Q: The target is a bacterial Clp ATPase C-terminal domain-containing protein, with this sequence: MDDTVLFKPLTLADIKKIVELQLALLRARLADRHITLDLTDAAKEHIAREGYDPVYGARPLKRFLQRAVETPLSRQLISGEVTDHSRVTVEFKKGELLFETKAAKK

The starting binder is a nanobody: QVQLQESGGGLVQPGGSLRLSCAASGFTSDFPYSSWVRQAPGEGREWVSSIGVRNGYPYYADSVKGRFTIARDNVKNTLYLLMDSLKSDDTAVYYCARRVYYDFELDRKYWGQGTQVTVSS

Predicted complex (target, then binder):
Amino acid sequence: MDDTVLFKPLTLADIKKIVELQLALLRARLADRHITLDLTDAAKEHIAREGYDPVYGARPLKRFLQRAVETPLSRQLISGEVTDHSRVTVEFKKGELLFETKAAKK
Amino acid sequence: QVQLQESGGGLVQPGGSLRLSCAASGFTSDFPYSSWVRQAPGEGREWVSSIGVRNGYPYYADSVKGRFTIARDNVKNTLYLLMDSLKSDDTAVYYCARRVYYDFELDRKYWGQGTQVTVSS
Repeated sequence: MDDTVLFKPLTLADIKKIVELQLALLRARLADRHITLDLTDAAKEHIAREGYDPVYGARPLKRFLQRAVETPLSRQLISGEVTDHSRVTVEFKKGELLFETKAAKK
Repeated sequence: QVQLQESGGGLVQPGGSLRLSCAASGFTSDFPYSSWVRQAPGEGREWVSSIGVRNGYPYYADSVKGRFTIARDNVKNTLYLLMDSLKSDDTAVYYCARRVYYDFELDRKYWGQGTQVTVSS
């Protein structure tokens, strides 16, 4: 059996890069509204750990990030809880992601 | 329909050990993590420990780090909290909790009924 493909498992570092890519895409969509999105290192690390699966790779990461960050943020934008020119910070505390929003001047 | 039932609490002397269990029904692989939270008499709820459902990575409050171990048995669909080197400050009702992240409309948290842990000489 010589069809063996050298299979490199995703590392936490690989997953963190995918997190950064997904965040860059999200930030680009928010830039039209002048909304800044920041995540603490603890939040990014948690997202990376939850998104890693030794069998499914990074597929769970995209679903997790969509449900844990993108969907709640979109709901807050539609409801007006997050407005244009806001700064949104995502933290990880006590086993949970927490969102903090500050309206920025100008 | 997630249902959570804690057990394993009791009275123990300082320095002793207990193992709490949380049996779950309706549990799915989509839960990102489960947690233990405790409440001492007259106090608010205090987070104790969390574990990722998929990857098993543990998190601990500083007050219990090194003494408590969170674990999951996928065959029994049960969450555990192994408590060693117990102190009087650990006296509380311990709750098991789960969070559902795949509900696009709601961020739901489910709680068990709690189990009493009492550490006294």

How does it sit on the target?

A: Structures and outcomes alike are computed predictions here, with nothing measured in a lab. Numbering runs sequentially along each chain and follows no antibody scheme.

In the binder's CDR1 loop, Tyr33 rests against target His46 and Gly95, with framework Trp47 nearby against target Lys94 and Gly95. In CDR2, Arg54 forms a salt bridge with target Asp53, Asn55 and Tyr57 meet target Arg49, and Tyr59 reaches target His46 and Phe92. In CDR3, Tyr101 and Tyr102 lie against target Phe64 and Arg67 respectively, while Arg99 and Lys109 both pair with target Glu96.

Q: With that as the working design, what does the swap F104G do?

A: Predicted affinity is about the same, so the working design stays. Binder Phe104, in CDR3, only grazes target Thr71 and Arg75, and glycine makes no lasting contact. The ring appears to contribute little.

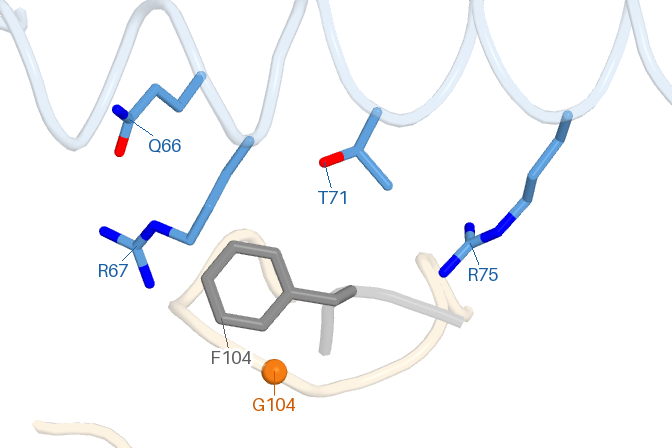
F104G near target Arg67, Thr71 and Arg75, with the old side chain gray, the new one orange and target residues blue. Throughout, dashed lines are the polar contacts of just the one model drawn; a bond that most other predictions lack is treated as absent in the text.

Q: What about Y33G with R54Q?

A: This variant performs on a par in silico and is not kept. Binder Gly33 gives up the tyrosine's contacts with target His46 and Gly95. Binder Gln54 trades arginine's contacts with target Asp53 and Pro60 for hydrogen bonds to Glu50 and contact with Phe64. The pose shifts, and binder Ser50 gains a hydrogen bond to the backbone of target Lys94, so gains may offset losses.

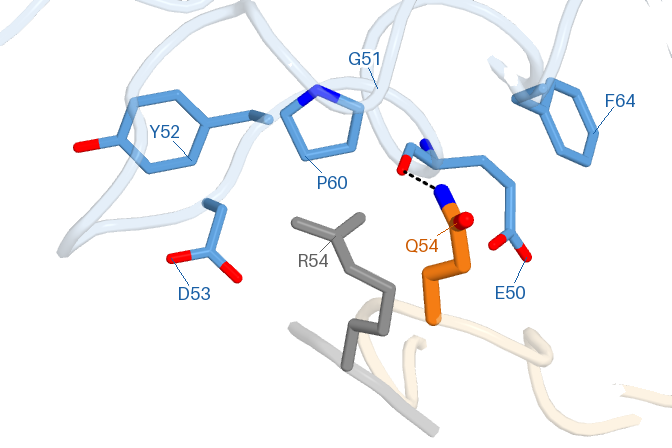
R54Q among target Glu50, Asp53, Pro60 and Phe64.

Q: How does Y59H fare?

A: It is a poorer predicted binder and is dropped. Binder Tyr59 hydrogen-bonds to target His46 and leans on Phe92, whereas the histidine variant cannot be placed reliably. A smaller, more polar ring may be a weaker partner for that phenylalanine.

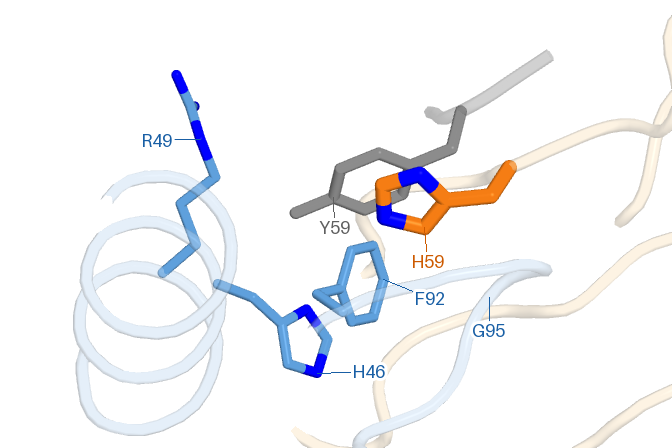
Y59H beside target His46, Arg49 and Phe92.

Q: And R99F together with F104V?

A: The pair is expected to reduce affinity, so it is set aside. Phenylalanine cannot reproduce binder Arg99's salt bridge with target Glu96, though the variant's pose is uncertain. Since binder position 104 tolerates glycine, the lost charge is the likelier cause, but it is not tested alone.

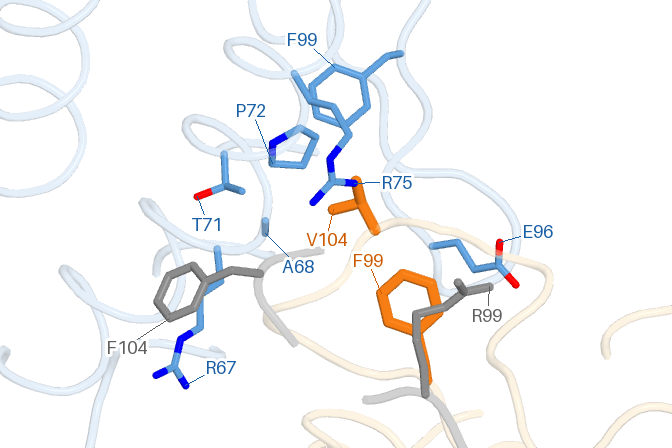
R99F and F104V laid onto the earlier design's pose, near target Thr71, Arg75 and Glu96.

Q: What happens with D107P?

A: It outperforms the working design in silico and takes its place. Binder Asp107, in CDR3, has no stable target contact, while proline nestles against target Pro72. A compact nonpolar ring plausibly suits that surface and may stiffen the loop. Elsewhere, binder Asp30 gains a salt bridge with target Arg63, and binder Phe31 meets target Pro60 and Arg63, although binder Tyr102 loosens from target Arg67.

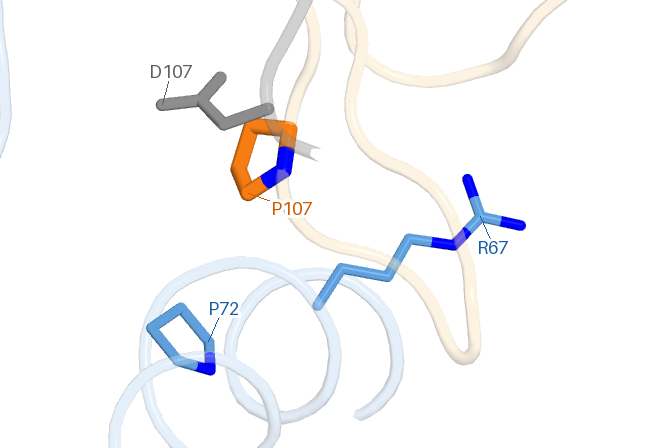
D107P with target Arg67 and Pro72.

Q: What does Y102G do on that background?

A: Predicted affinity is lower, so the tyrosine stays. Binder Tyr102 now only brushes target Arg67, yet without it there is no dependable pose. That faint contact does not explain the result; glycine may make CDR3 too flexible.

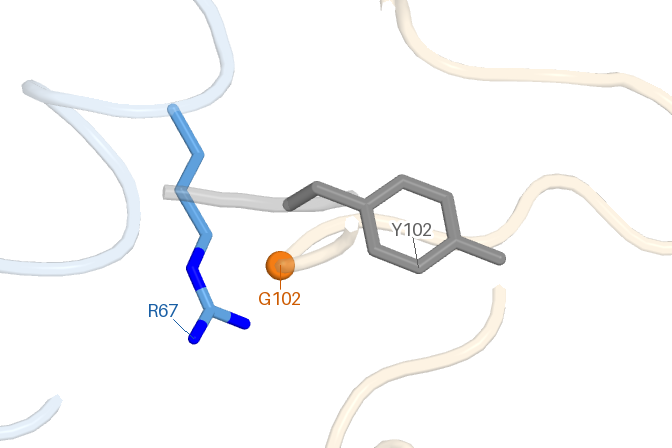
Y102G laid onto the earlier design's pose, beside target Arg67.

Q: How about F31K with S50H?

A: By the model, this variant is far less likely to bind, and it is discarded. Binder Phe31 lies against target Pro60, Arg63 and Phe64, while binder Ser50, in CDR2, just reaches target Gly95. The new contacts cannot be read with confidence. Lysine may be repelled by the target arginine, or histidine may crowd its surroundings, and the pair does not separate these possibilities.

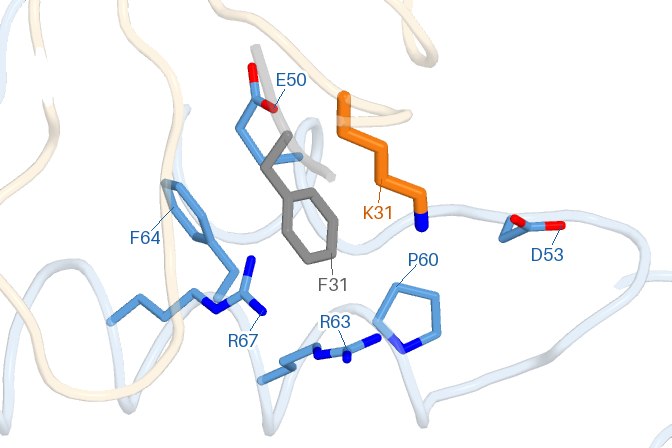
F31K laid onto the earlier design's pose, facing target Pro60, Arg63 and Phe64.

Q: What comes of P107W?

A: It underperforms in silico, and the working design keeps Pro107. Tryptophan retains contact with target Pro72 and extends to target Leu97 and Phe99, with other gains including a salt bridge from binder Asp30 to target Arg67. However, binder Phe31, Tyr33 and Phe104 lose contacts with target Pro60, Glu50 and Arg75 respectively. The bulky ring may reseat the binder at a cost that its extra reach does not repay.

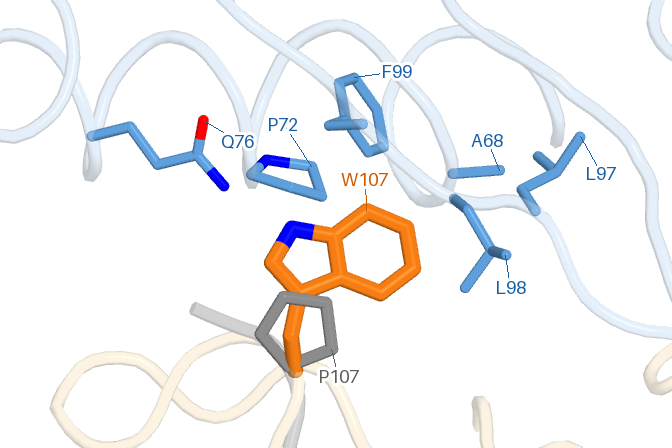
P107W near target Pro72, Leu97 and Phe99, with the old binder laid onto the new pose.

Q: And D30G combined with Y33I?

A: Predicted affinity is much lower, so neither CDR1 swap is kept. Glycine removes binder Asp30's salt bridge with target Arg63, and isoleucine replaces the ring lying against target His46 and Glu50. No trustworthy pose emerges, and either swap or both could be responsible.

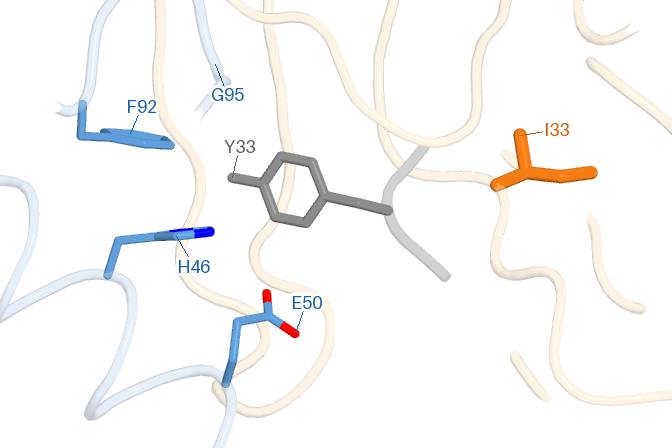
Y33I laid onto the earlier design's pose, near target His46, Glu50 and Gly95.

Q: What is the effect of D103Y?

A: It is expected to reduce affinity sharply and is rejected. Binder Asp103, in CDR3, forms salt bridges with target Arg63 and Arg67. Tyrosine is neutral and much larger, and the variant's placement is unresolved. This positively charged stretch of helix appears to favor an acidic partner.

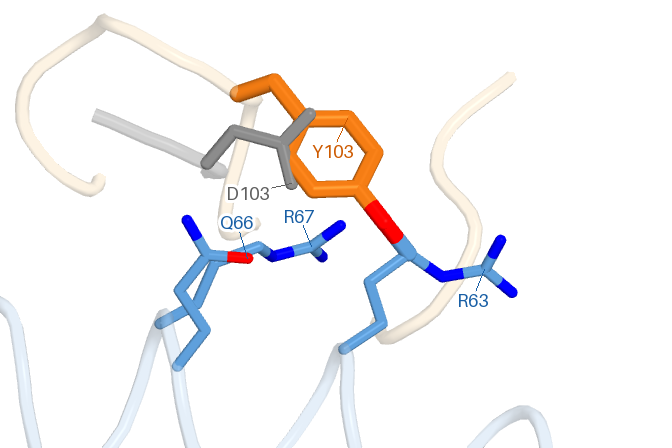
D103Y beside target Arg63, Gln66 and Arg67.

Q: How does R54F with Y102G compare?

A: It is a poorer predicted binder, leaving the working design unchanged. Binder Phe54 keeps contact with target Pro60 and hydrogen-bonds through its backbone to Glu50, but loses arginine's bonds to target Tyr52 and Asp53. Binder Gly102 only skims the target, and among other shifts, binder Asp103 loses its salt bridge with target Arg67. Y102G underperforms alone, so the part played by R54F is unclear.

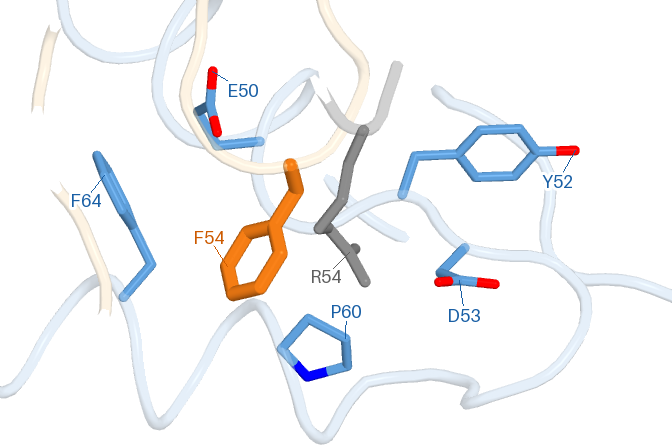
R54F among target Glu50, Tyr52, Asp53 and Pro60.

Q: What about Y33T with N55S?

A: This variant is a far better predicted binder and becomes the working design. Binder Thr33 exchanges tyrosine's contacts with target His46 and Glu50 for a hydrogen bond to the backbone of Gly95. Where binder Asn55 bonds to the backbone of target Arg49, serine rests against that residue and hydrogen-bonds to target Glu50 through both backbone and side chain.

The backbones of binder Val53 and Arg54 also bond to that glutamate, although binder Phe31 and Arg54 give up some packing. The smaller polar residues may let CDR2 close around its carboxylate, but neither swap can be credited alone.

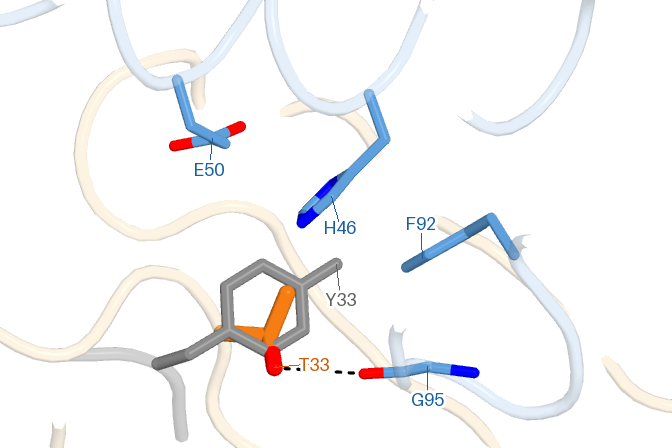
Y33T with target His46, Glu50, Phe92 and Gly95.

Q: What do P32N and S55K do together?

A: They underperform by a wide margin in silico and are not carried forward. Binder Pro32, in CDR1, sits against target Glu50 and Phe64, while asparagine finds no consistent partner. Binder Lys55 keeps the backbone bond to target Glu50 but loses serine's side-chain bond to it and the contact with Arg49. An opposite charge does not guarantee a salt bridge, though either swap could account for the drop.

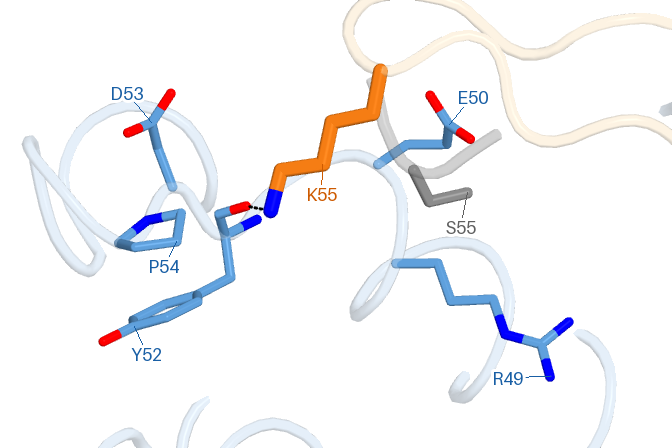
S55K near target Arg49, Glu50 and Tyr52.

Q: And V53N with Y59L?

A: Predicted affinity is essentially unchanged, and so the working design stands. Binder position 53 bonds to target Glu50 through its backbone, which asparagine also does. Binder Leu59 preserves tyrosine's contact with target Phe92. Taken with the histidine result, this suggests that hydrophobic contact matters more there than an aromatic ring.

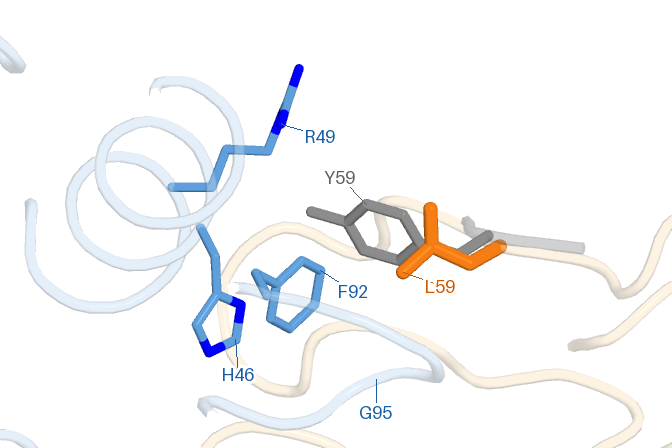
Y59L beside target His46, Arg49 and Phe92.

Q: How does P32S fare?

A: It is expected to enhance affinity and joins the working design. Binder Ser32 makes only glancing contact with target Glu50, less than proline does. Its neighbors gain, however: binder Ser29 hydrogen-bonds to target Arg67, and binder Phe31 returns to target Pro60 and Arg63, while binder Thr33 loses its bond to target Gly95. Serine may let CDR1 settle more favorably against the helix.

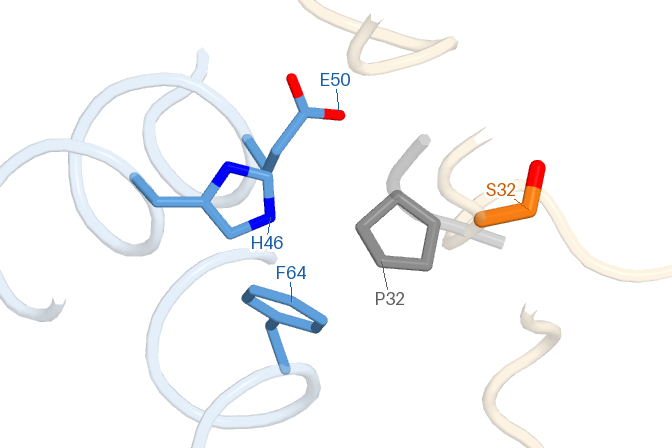
P32S with target His46, Glu50 and Phe64.

Q: What does F31M change?

A: By the model, the variant is about as likely to bind, so binder Phe31 stays. Methionine covers the same target residues: Pro60, Arg63, Phe64 and Arg67. A sizeable nonpolar side chain seems sufficient for this patch of rings and arginine stems.

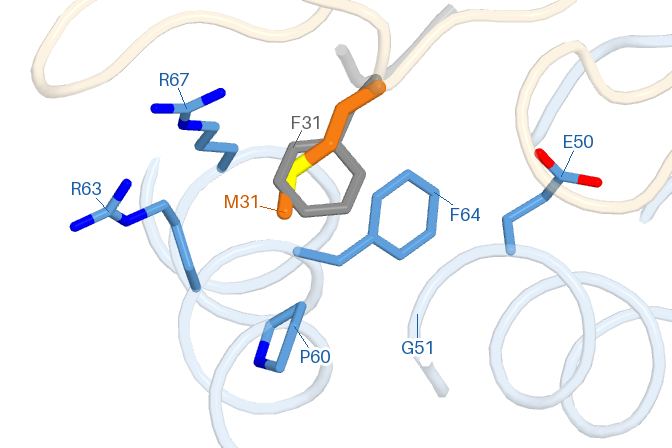
F31M facing target Pro60, Arg63, Phe64 and Arg67.

Q: And S55K with L106V?

A: Predicted affinity is lower, and neither swap is adopted. Binder Lys55 stays against target Arg49 and bonds to the backbone of Tyr52, but both it and binder Val53 lose their bonds to target Glu50. In CDR3, binder Leu106 spans target Pro72 and Arg75, whereas the shorter valine reaches only Arg75. Both variants containing S55K underperform, which casts suspicion on lysine without isolating it.

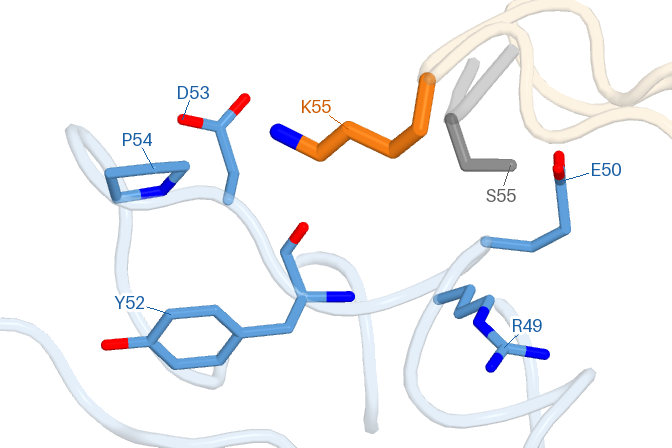
S55K beside target Arg49, Glu50, Tyr52 and Asp53.

Q: Which design is best overall?

A: The one carrying P32S, Y33T, N55S and D107P. It is a far better predicted binder than the start, and its interface is modelled with confidence.

Its sequence is: QVQLQESGGGLVQPGGSLRLSCAASGFTSDFSTSSWVRQAPGEGREWVSSIGVRSGYPYYADSVKGRFTIARDNVKNTLYLLMDSLKSDDTAVYYCARRVYYDFELPRKYWGQGTQVTVSS

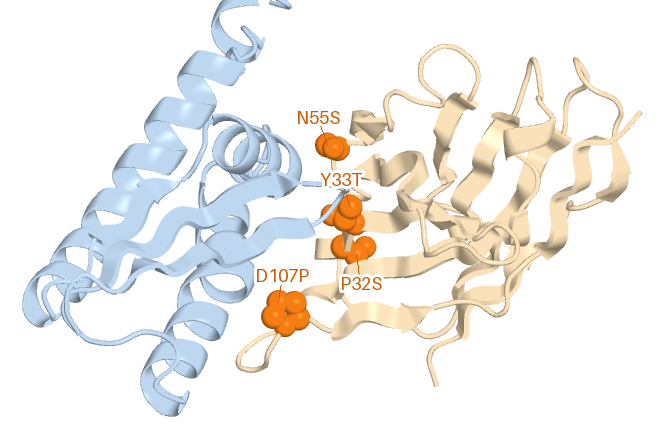
The whole final complex, with the target pale blue, the binder pale orange and side chains that differ from the start as orange spheres.

Q: What does this target want from a binder?

A: The predictions favor hydrogen bonds around target Glu50, supplied by the binder's backbone at positions 53 to 55 and by Ser55, with small polar residues at binder positions 32 and 33. They favor nonpolar binder side chains of suitable size: phenylalanine or methionine at 31 against target Pro60 and Phe64, tyrosine or leucine at 59 against target Phe92, and Leu106 and compact Pro107 against target Pro72. They also favor matched charges, with binder Asp103 facing target Arg67, and binder Arg99 and Lys109 facing target Glu96.

On the binder, single swaps argue against histidine at 59, glycine at 102, tyrosine at 103 and tryptophan at 107. Paired swaps argue, less directly, against lysine at 31 or 55 and against removing the charge at 99.